The target is HypA from Bacillota, a maturation factor that helps deliver nickel to hydrogenases.

Target sequence: MHELSLMEGVMEIVKDSAAQNNIKRVKHLKLVVGKFSMALPDSLRFAFDALAGVEELFQGAVLEIEEKDIICLCQQCQQRTTIEDGFHFVCSSCGSIRLEIVQGRELYLDYYEGDEN

The site takes in HypA's first helix, the strands near its C-terminus and a neighboring patch rich in phenylalanine. The binder is a 73-residue minibinder with a leading loop and three helices.

Starting design: QRYPPDEGNKKLQRKFIMISLYRVFKEKARRQGLSDDVVDEFMKTVKDVDPDQVMDVIDAFDEYLQKVLDELQ

Modelled complex:
Amino acid sequence: MHELSLMEGVMEIVKDSAAQNNIKRVKHLKLVVGKFSMALPDSLRFAFDALAGVEELFQGAVLEIEEKDIICLCQQCQQRTTIEDGFHFVCSSCGSIRLEIVQGRELYLDYYEGDEN
Amino acid sequence: QRYPPDEGNKKLQRKFIMISLYRVFKEKARRQGLSDDVVDEFMKTVKDVDPDQVMDVIDAFDEYLQKVLDELQ
């Protein structure tokens, strides 16, 4: 499952930081996820629950997800287009395919909160 | 206390982009009645996509998909 692999990556970031900061328990994580992945937040939460269940560092941790729409800037007419279906990348105003993605391709850990020794 | 990530987000972003492209391409192929094997073949040519290159890769896939469809006719 690709969401499991993505969440493994998130948890690696947190584990590395927690080791550097002497954090023994994570309380909260916030992810920002662009809709480019076509990943559903429920699938990411399922992956989180599965992986967190075997690691004491994440026991009791709450996962927060913020989703971002796919927004493109048309290079021909300079209008913004939201890509609702996630795969038809055409300007809704002029029909151009010369687009720049300006939002929605993100996946990053915004922050986490935890307790030190 | 709140801890922002440093370098790990760049690697995570690149992984996300590759997974996302694969899923977009599978959906595009499926809508044309094509199997995932068509996508798997294209993905052999896709490496280390920067965020700024995403549209270029999508356009390349659309061209590839059209060639596959033309060969079936």

At the start, the binder's loop lies along the target strand bearing Tyr112. Its first helix runs from target Ile13 and Leu107 past Phe36 to Phe87, and its third meets target Phe89, Ile101 and Arg105. All structures and binding effects here are computed, and none has been tested by experiment. Each mutant is made from the running best, initially the starting design, and compared with it.

What does L21P/R23K do in the binder's first helix?

Result: Predicted affinity is far lower, and no reliable complex emerges. In the running best, Leu21 rests against target Phe36, while Arg23 touches target His2 and forms a salt bridge with Glu3. Lysine keeps the charge, but proline lacks the backbone NH that a helix needs, making it the likelier culprit.

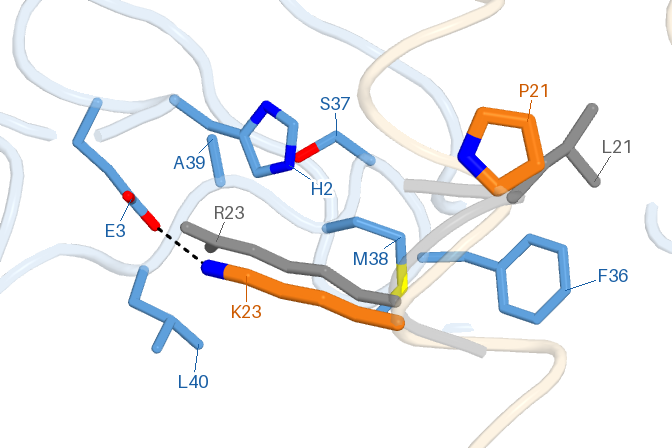
L21P/R23K near target His2, Glu3 and Phe36, with old side chains gray, new ones orange and target residues blue. Here and below, any dashes link polar atoms that lie close in one sampled model; the text counts only contacts that most of the models share.

How does L12I/S20M/L21K fare along the same helix?

Result: This mutant is predicted to bind far worse, and its position on the target is uncertain. Binder Leu12 normally nestles among target Gly9, Ile13 and Leu107, and binder Ser20 hydrogen-bonds to the backbone of target Ser37. Altered branching at 12, bulk at 20 or a charge at 21 beside target Phe36 could each spoil the fit.

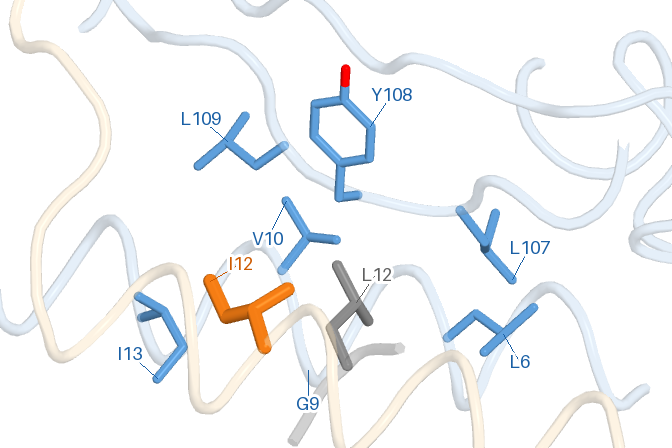
L12I among target Gly9, Val10, Ile13 and Leu107.

What if N9I/Q13I/F16Q rearranges the helix's polar and nonpolar groups?

Result: Predicted binding is greatly reduced, with no dependable bound structure. Before substitution, binder Asn9 hydrogen-bonds to the target backbone at Leu109, and Gln13 does so at Arg105 and Leu107. Isoleucine side chains cannot make such bonds, and glutamine probably replaces binder Phe16 poorly against target Leu6 and Leu107.

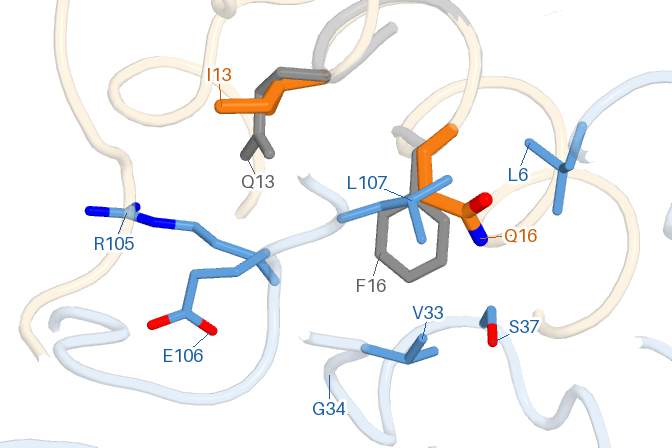
Q13I/F16Q overlaid on the earlier complex, near target Leu6, Arg105 and Leu107.

What follows from F16Y/P51K, in the first and third helices?

Result: Predicted affinity is lower. Binder Tyr16 keeps most of the old ring's neighbors and gains a hydrogen bond to the backbone of target Gly34. Lys51 meets target Arg105 as proline does. These contacts do not explain the drop, though burying a hydroxyl may cost more than its bond repays.

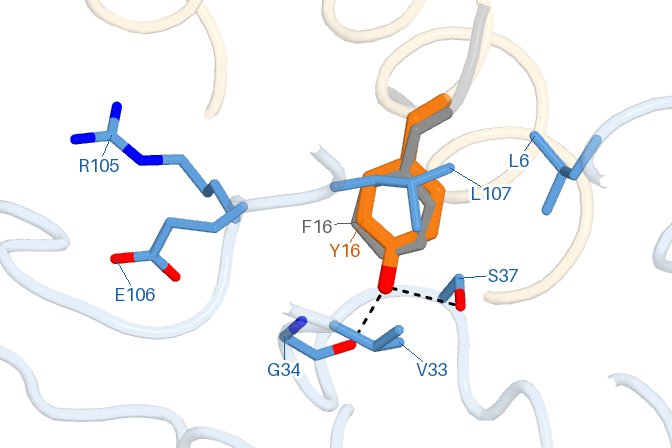
F16Y beside target Leu6, Gly34 and Leu107.

How does the first helix take I17L/E27M/R31E?

Result: Predicted binding is improved, and this mutant becomes the running best. Binder Leu17 settles against target Phe36, which isoleucine only grazes. Met27 keeps glutamate's contact with target Phe87 and adds Met38, while Glu31 trades arginine's contact with Phe87 for a hydrogen bond to target His88. Binder Arg23 also reaches Met38, although some contacts lapse, including the bond from binder Ser20 to target Ser37. Fuller coverage of nonpolar surface plausibly helps, but no substitution can be credited alone.

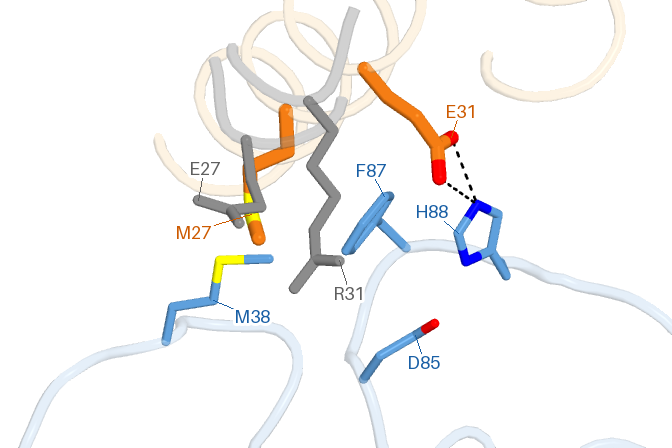
E27M/R31E with target Met38, Phe87 and His88.

What happens when R2G/L12F removes a loop side chain and enlarges a helical one?

Result: The mutant is predicted to bind worse. Binder Gly2 all but loses arginine's contacts with target Tyr111 and Glu113. Phe12 touches more of the target than leucine, adding Leu6, Val10 and Tyr108, so either the ring fits awkwardly or the loss in the loop outweighs it.

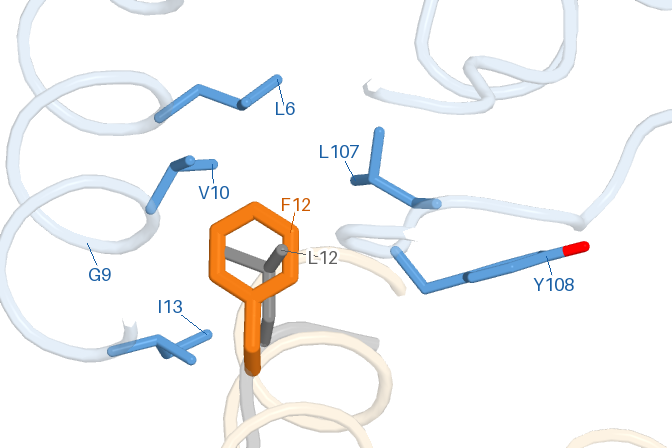
L12F among target Leu6, Val10, Ile13 and Tyr108.

Where does F16R/R23K lead?

Result: Predicted affinity is much lower. Binder Arg16 stays against target Leu6 and Leu107 and hydrogen-bonds to the backbone of Ser37 and Met38. Lys23 loses arginine's contact with target His2, and farther along, binder Lys28 loses its bond to the backbone of target Phe87. Placing a charge among leucines is probably costly despite the new bonds.

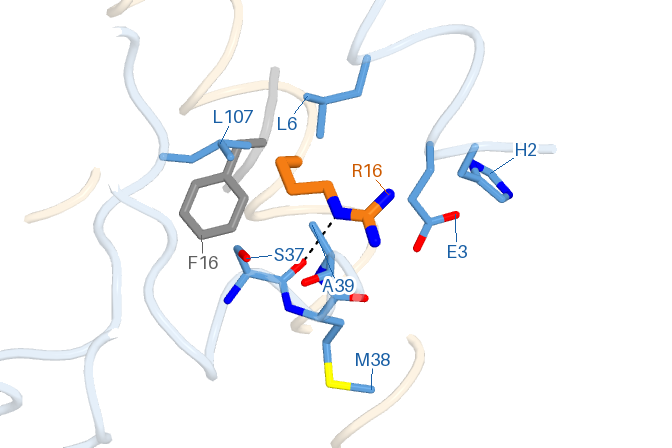
F16R near target Leu6, Ser37, Met38 and Leu107.

What comes of the alanines in S20A/V39A?

Result: Predicted binding is essentially unchanged, and neither substitution is kept. Binder Ala20 still lies against target Phe36 but lacks the hydrogen bond that serine now makes to that residue's backbone, suggesting the bond contributes little. Position 39, in the binder's second helix, has no lasting target contact either way.

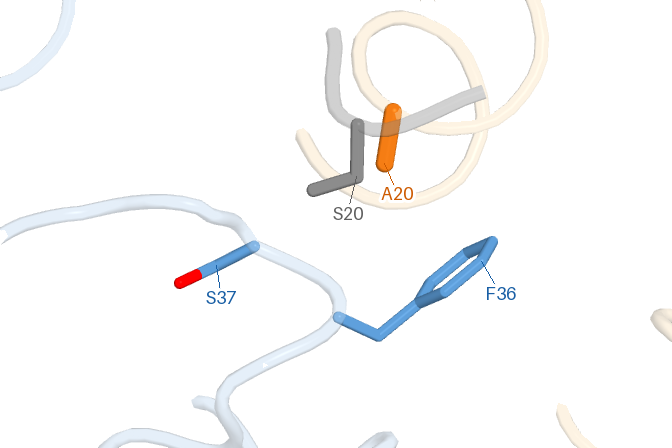
S20A beside target Phe36 and Ser37.

How does the third helix respond to M55F/D59M?

Result: Predicted binding is reduced. Binder Met55 fits among target Phe89, Leu99 and Ile101, whereas Phe55 keeps Leu99 but exchanges the others for Ile97 and Arg98. Binder position 59 only brushes target Ile97, before and after. A flexible chain may follow this surface better than a rigid ring.

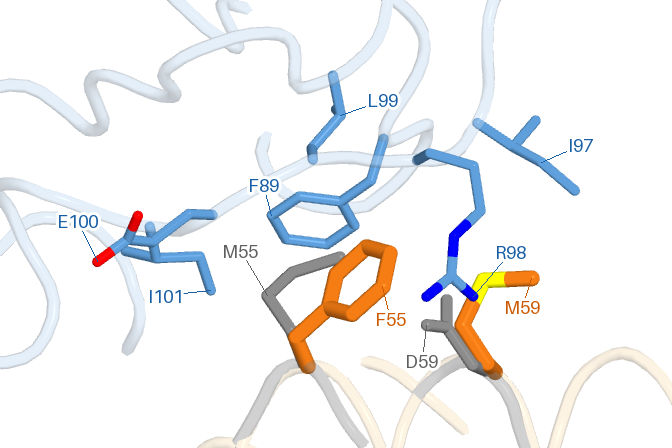
M55F/D59M near target Phe89, Ile97, Leu99 and Ile101.

And with smaller side chains in that helix, as in V54A/M55V?

Result: This mutant is predicted to bind much worse and cannot be placed reliably. In the running best, Val54 touches target Phe36 and Ile101, next to the patch that binder Met55 covers. Shortening both probably leaves a gap over this hydrophobic surface.

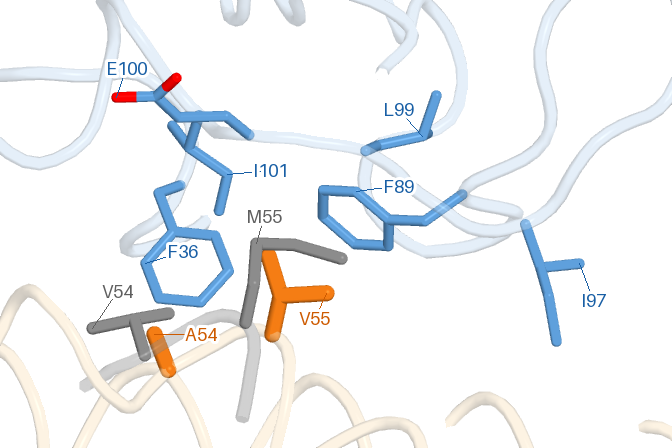
V54A/M55V with target Phe36, Phe89, Leu99 and Ile101.

What is the effect of shifting the first helix's charges with K11E/K15L/M27E?

Result: Predicted affinity is lower. Binder positions 11 and 15 have little or no target contact in either form. Glu27 retains target Phe87 but gives up Met38. This supports a role for methionine in the earlier gain, though the accompanying substitutions prevent a clean test.

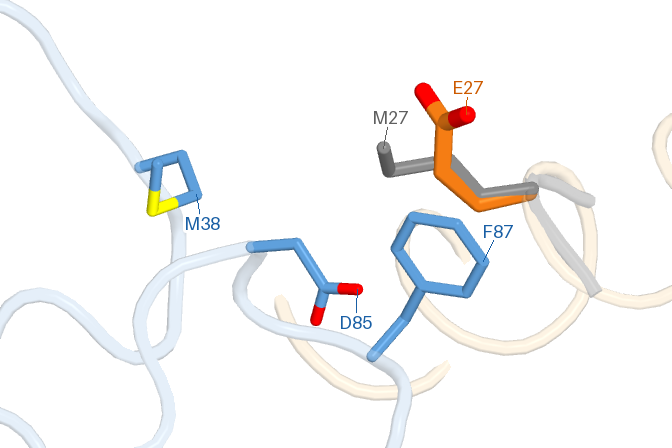
M27E beside target Met38, Asp85 and Phe87.

What about L17P/K28R/M55I, all at the interface?

Result: Predicted binding is sharply reduced, and the modeled complex is too uncertain to read. In the running best, Leu17 meets target Phe36, Lys28 bonds to the backbone of target Phe87, and Met55 reaches target Phe89. Proline may distort the first helix, and branched isoleucine may lack methionine's reach.

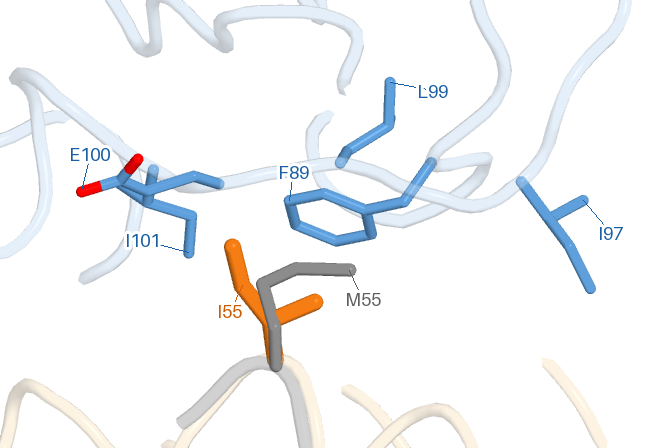
M55I overlaid on the earlier complex, near target Phe89, Leu99 and Ile101.

What does P4T/D36L do in the leading loop and second helix?

Result: Predicted affinity is higher, and both substitutions join the running best. Binder Pro4 scarcely reaches target Asp110, whereas Thr4 hydrogen-bonds to its backbone. Position 36 makes no steady target contact as either residue. Threonine offers a hydroxyl and a backbone NH, both absent from proline, and may thereby fasten the loop to the target strand, though an indirect contribution from Leu36 remains possible.

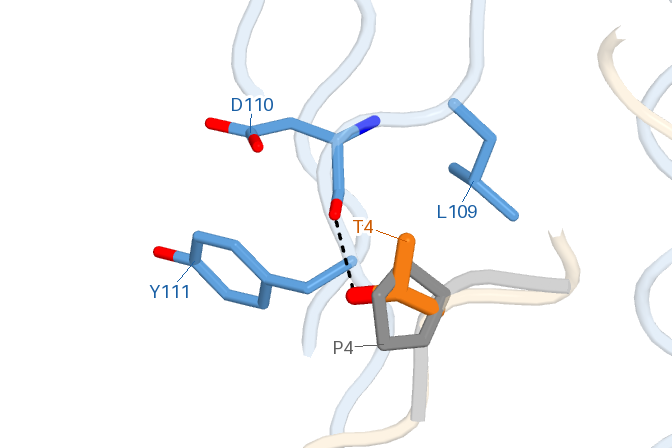
P4T alongside target Leu109, Asp110 and Tyr111.

How does M18K/V39A/L72I, with a substitution in each helix, compare?

Result: The mutant is predicted to bind about as well, and the running best stands. None of these binder positions holds a target contact before or after, which probably explains their tolerance.

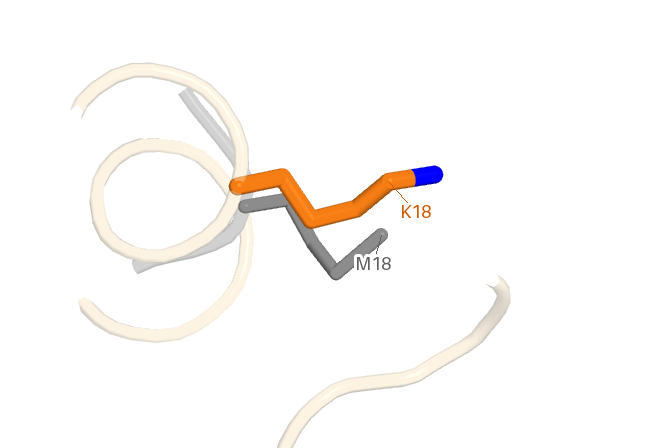
M18K, with no target residue near enough to draw.

What happens with Q13H/K28I, toward opposite ends of the first helix?

Result: Predicted affinity is far lower. Binder His13 preserves glutamine's hydrogen bond to the backbone of target Arg105, but Ile28 loses lysine's bond to target Phe87 and nearly all contact with it. Binder Ser20 and Arg23 also lose their bonds to target Phe36 and His2, respectively. The contacts point toward position 28 without clearing histidine.

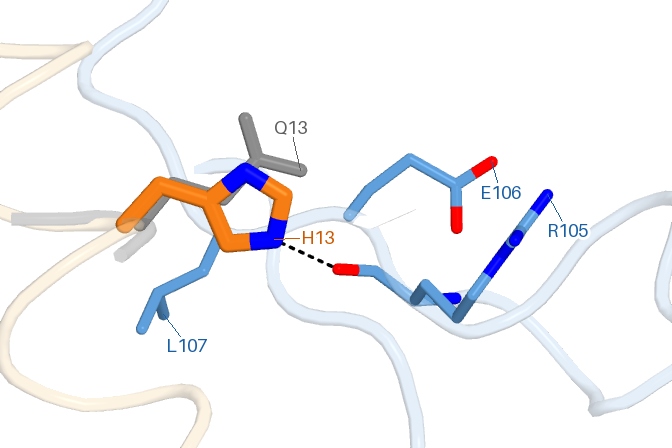
Q13H beside target Arg105, Glu106 and Leu107.

What do the small polar side chains of Q1S/S20D/V24S bring?

Result: Predicted binding is greatly reduced, with no trustworthy placement on the target. In the running best, Gln1 only skims the target, while Ser20 lies against target Phe36 and Val24 against both Phe36 and Phe87. A carboxylate and a hydroxyl would probably pay heavily for shedding water beside those rings.

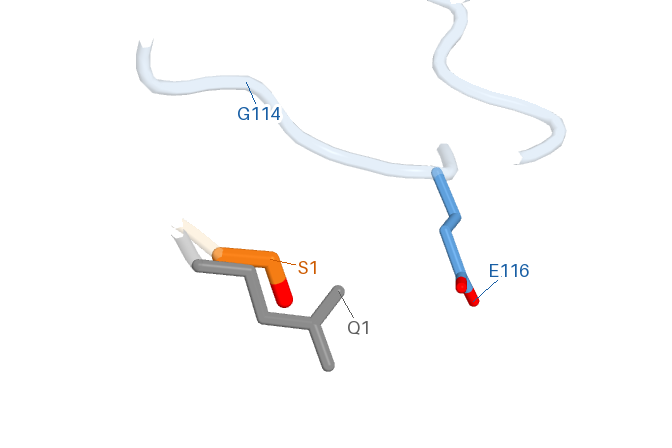
Q1S near target Gly114 and Glu116.

The best design overall carries P4T/I17L/E27M/R31E/D36L. It is predicted to bind far better than the start, through a confidently modeled interface.

Final design: QRYTPDEGNKKLQRKFLMISLYRVFKMKAREQGLSLDVVDEFMKTVKDVDPDQVMDVIDAFDEYLQKVLDELQ

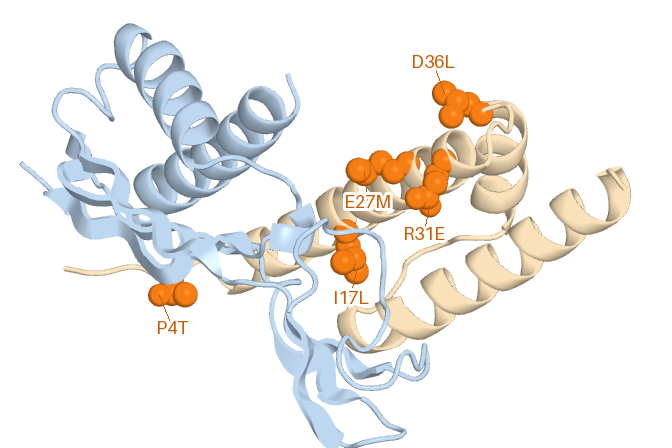
The final complex, with the target pale blue, the binder pale orange and side chains that differ from the start as orange spheres.

What, then, does HypA want from a binder? The predictions favor aliphatic side chains over its aromatic patch. Binder Leu17, Leu21, Val24, Val54 and Ile58 surround target Phe36, while flexible methionines at 27 and 55 reach target Met38 and Phe87, and Phe89, Leu99 and Ile101, respectively. Between the target's first helix and its Leu107, they favor leucine at binder position 12 and phenylalanine at 16.

Around this core, the favored designs hydrogen-bond to the target backbone through binder Tyr3, Thr4, Asn9, Gln13 and Lys28. Binder Arg2 and Asp52 form salt bridges with target Glu113 and Arg105, and binder Arg23 and Glu31 bond to target His2 and His88. Position 20 appears to suit a small neutral residue, while 18, 39 and 72 tolerate the substitutions tried.

Because the substitutions come in groups, these individual preferences remain inferences. Taken together, the predictions argue against proline within the first helix, added polarity at 16, 21 or 24, bulk or charge at 20, replacing Lys28, and shortening or stiffening the side chain at 55.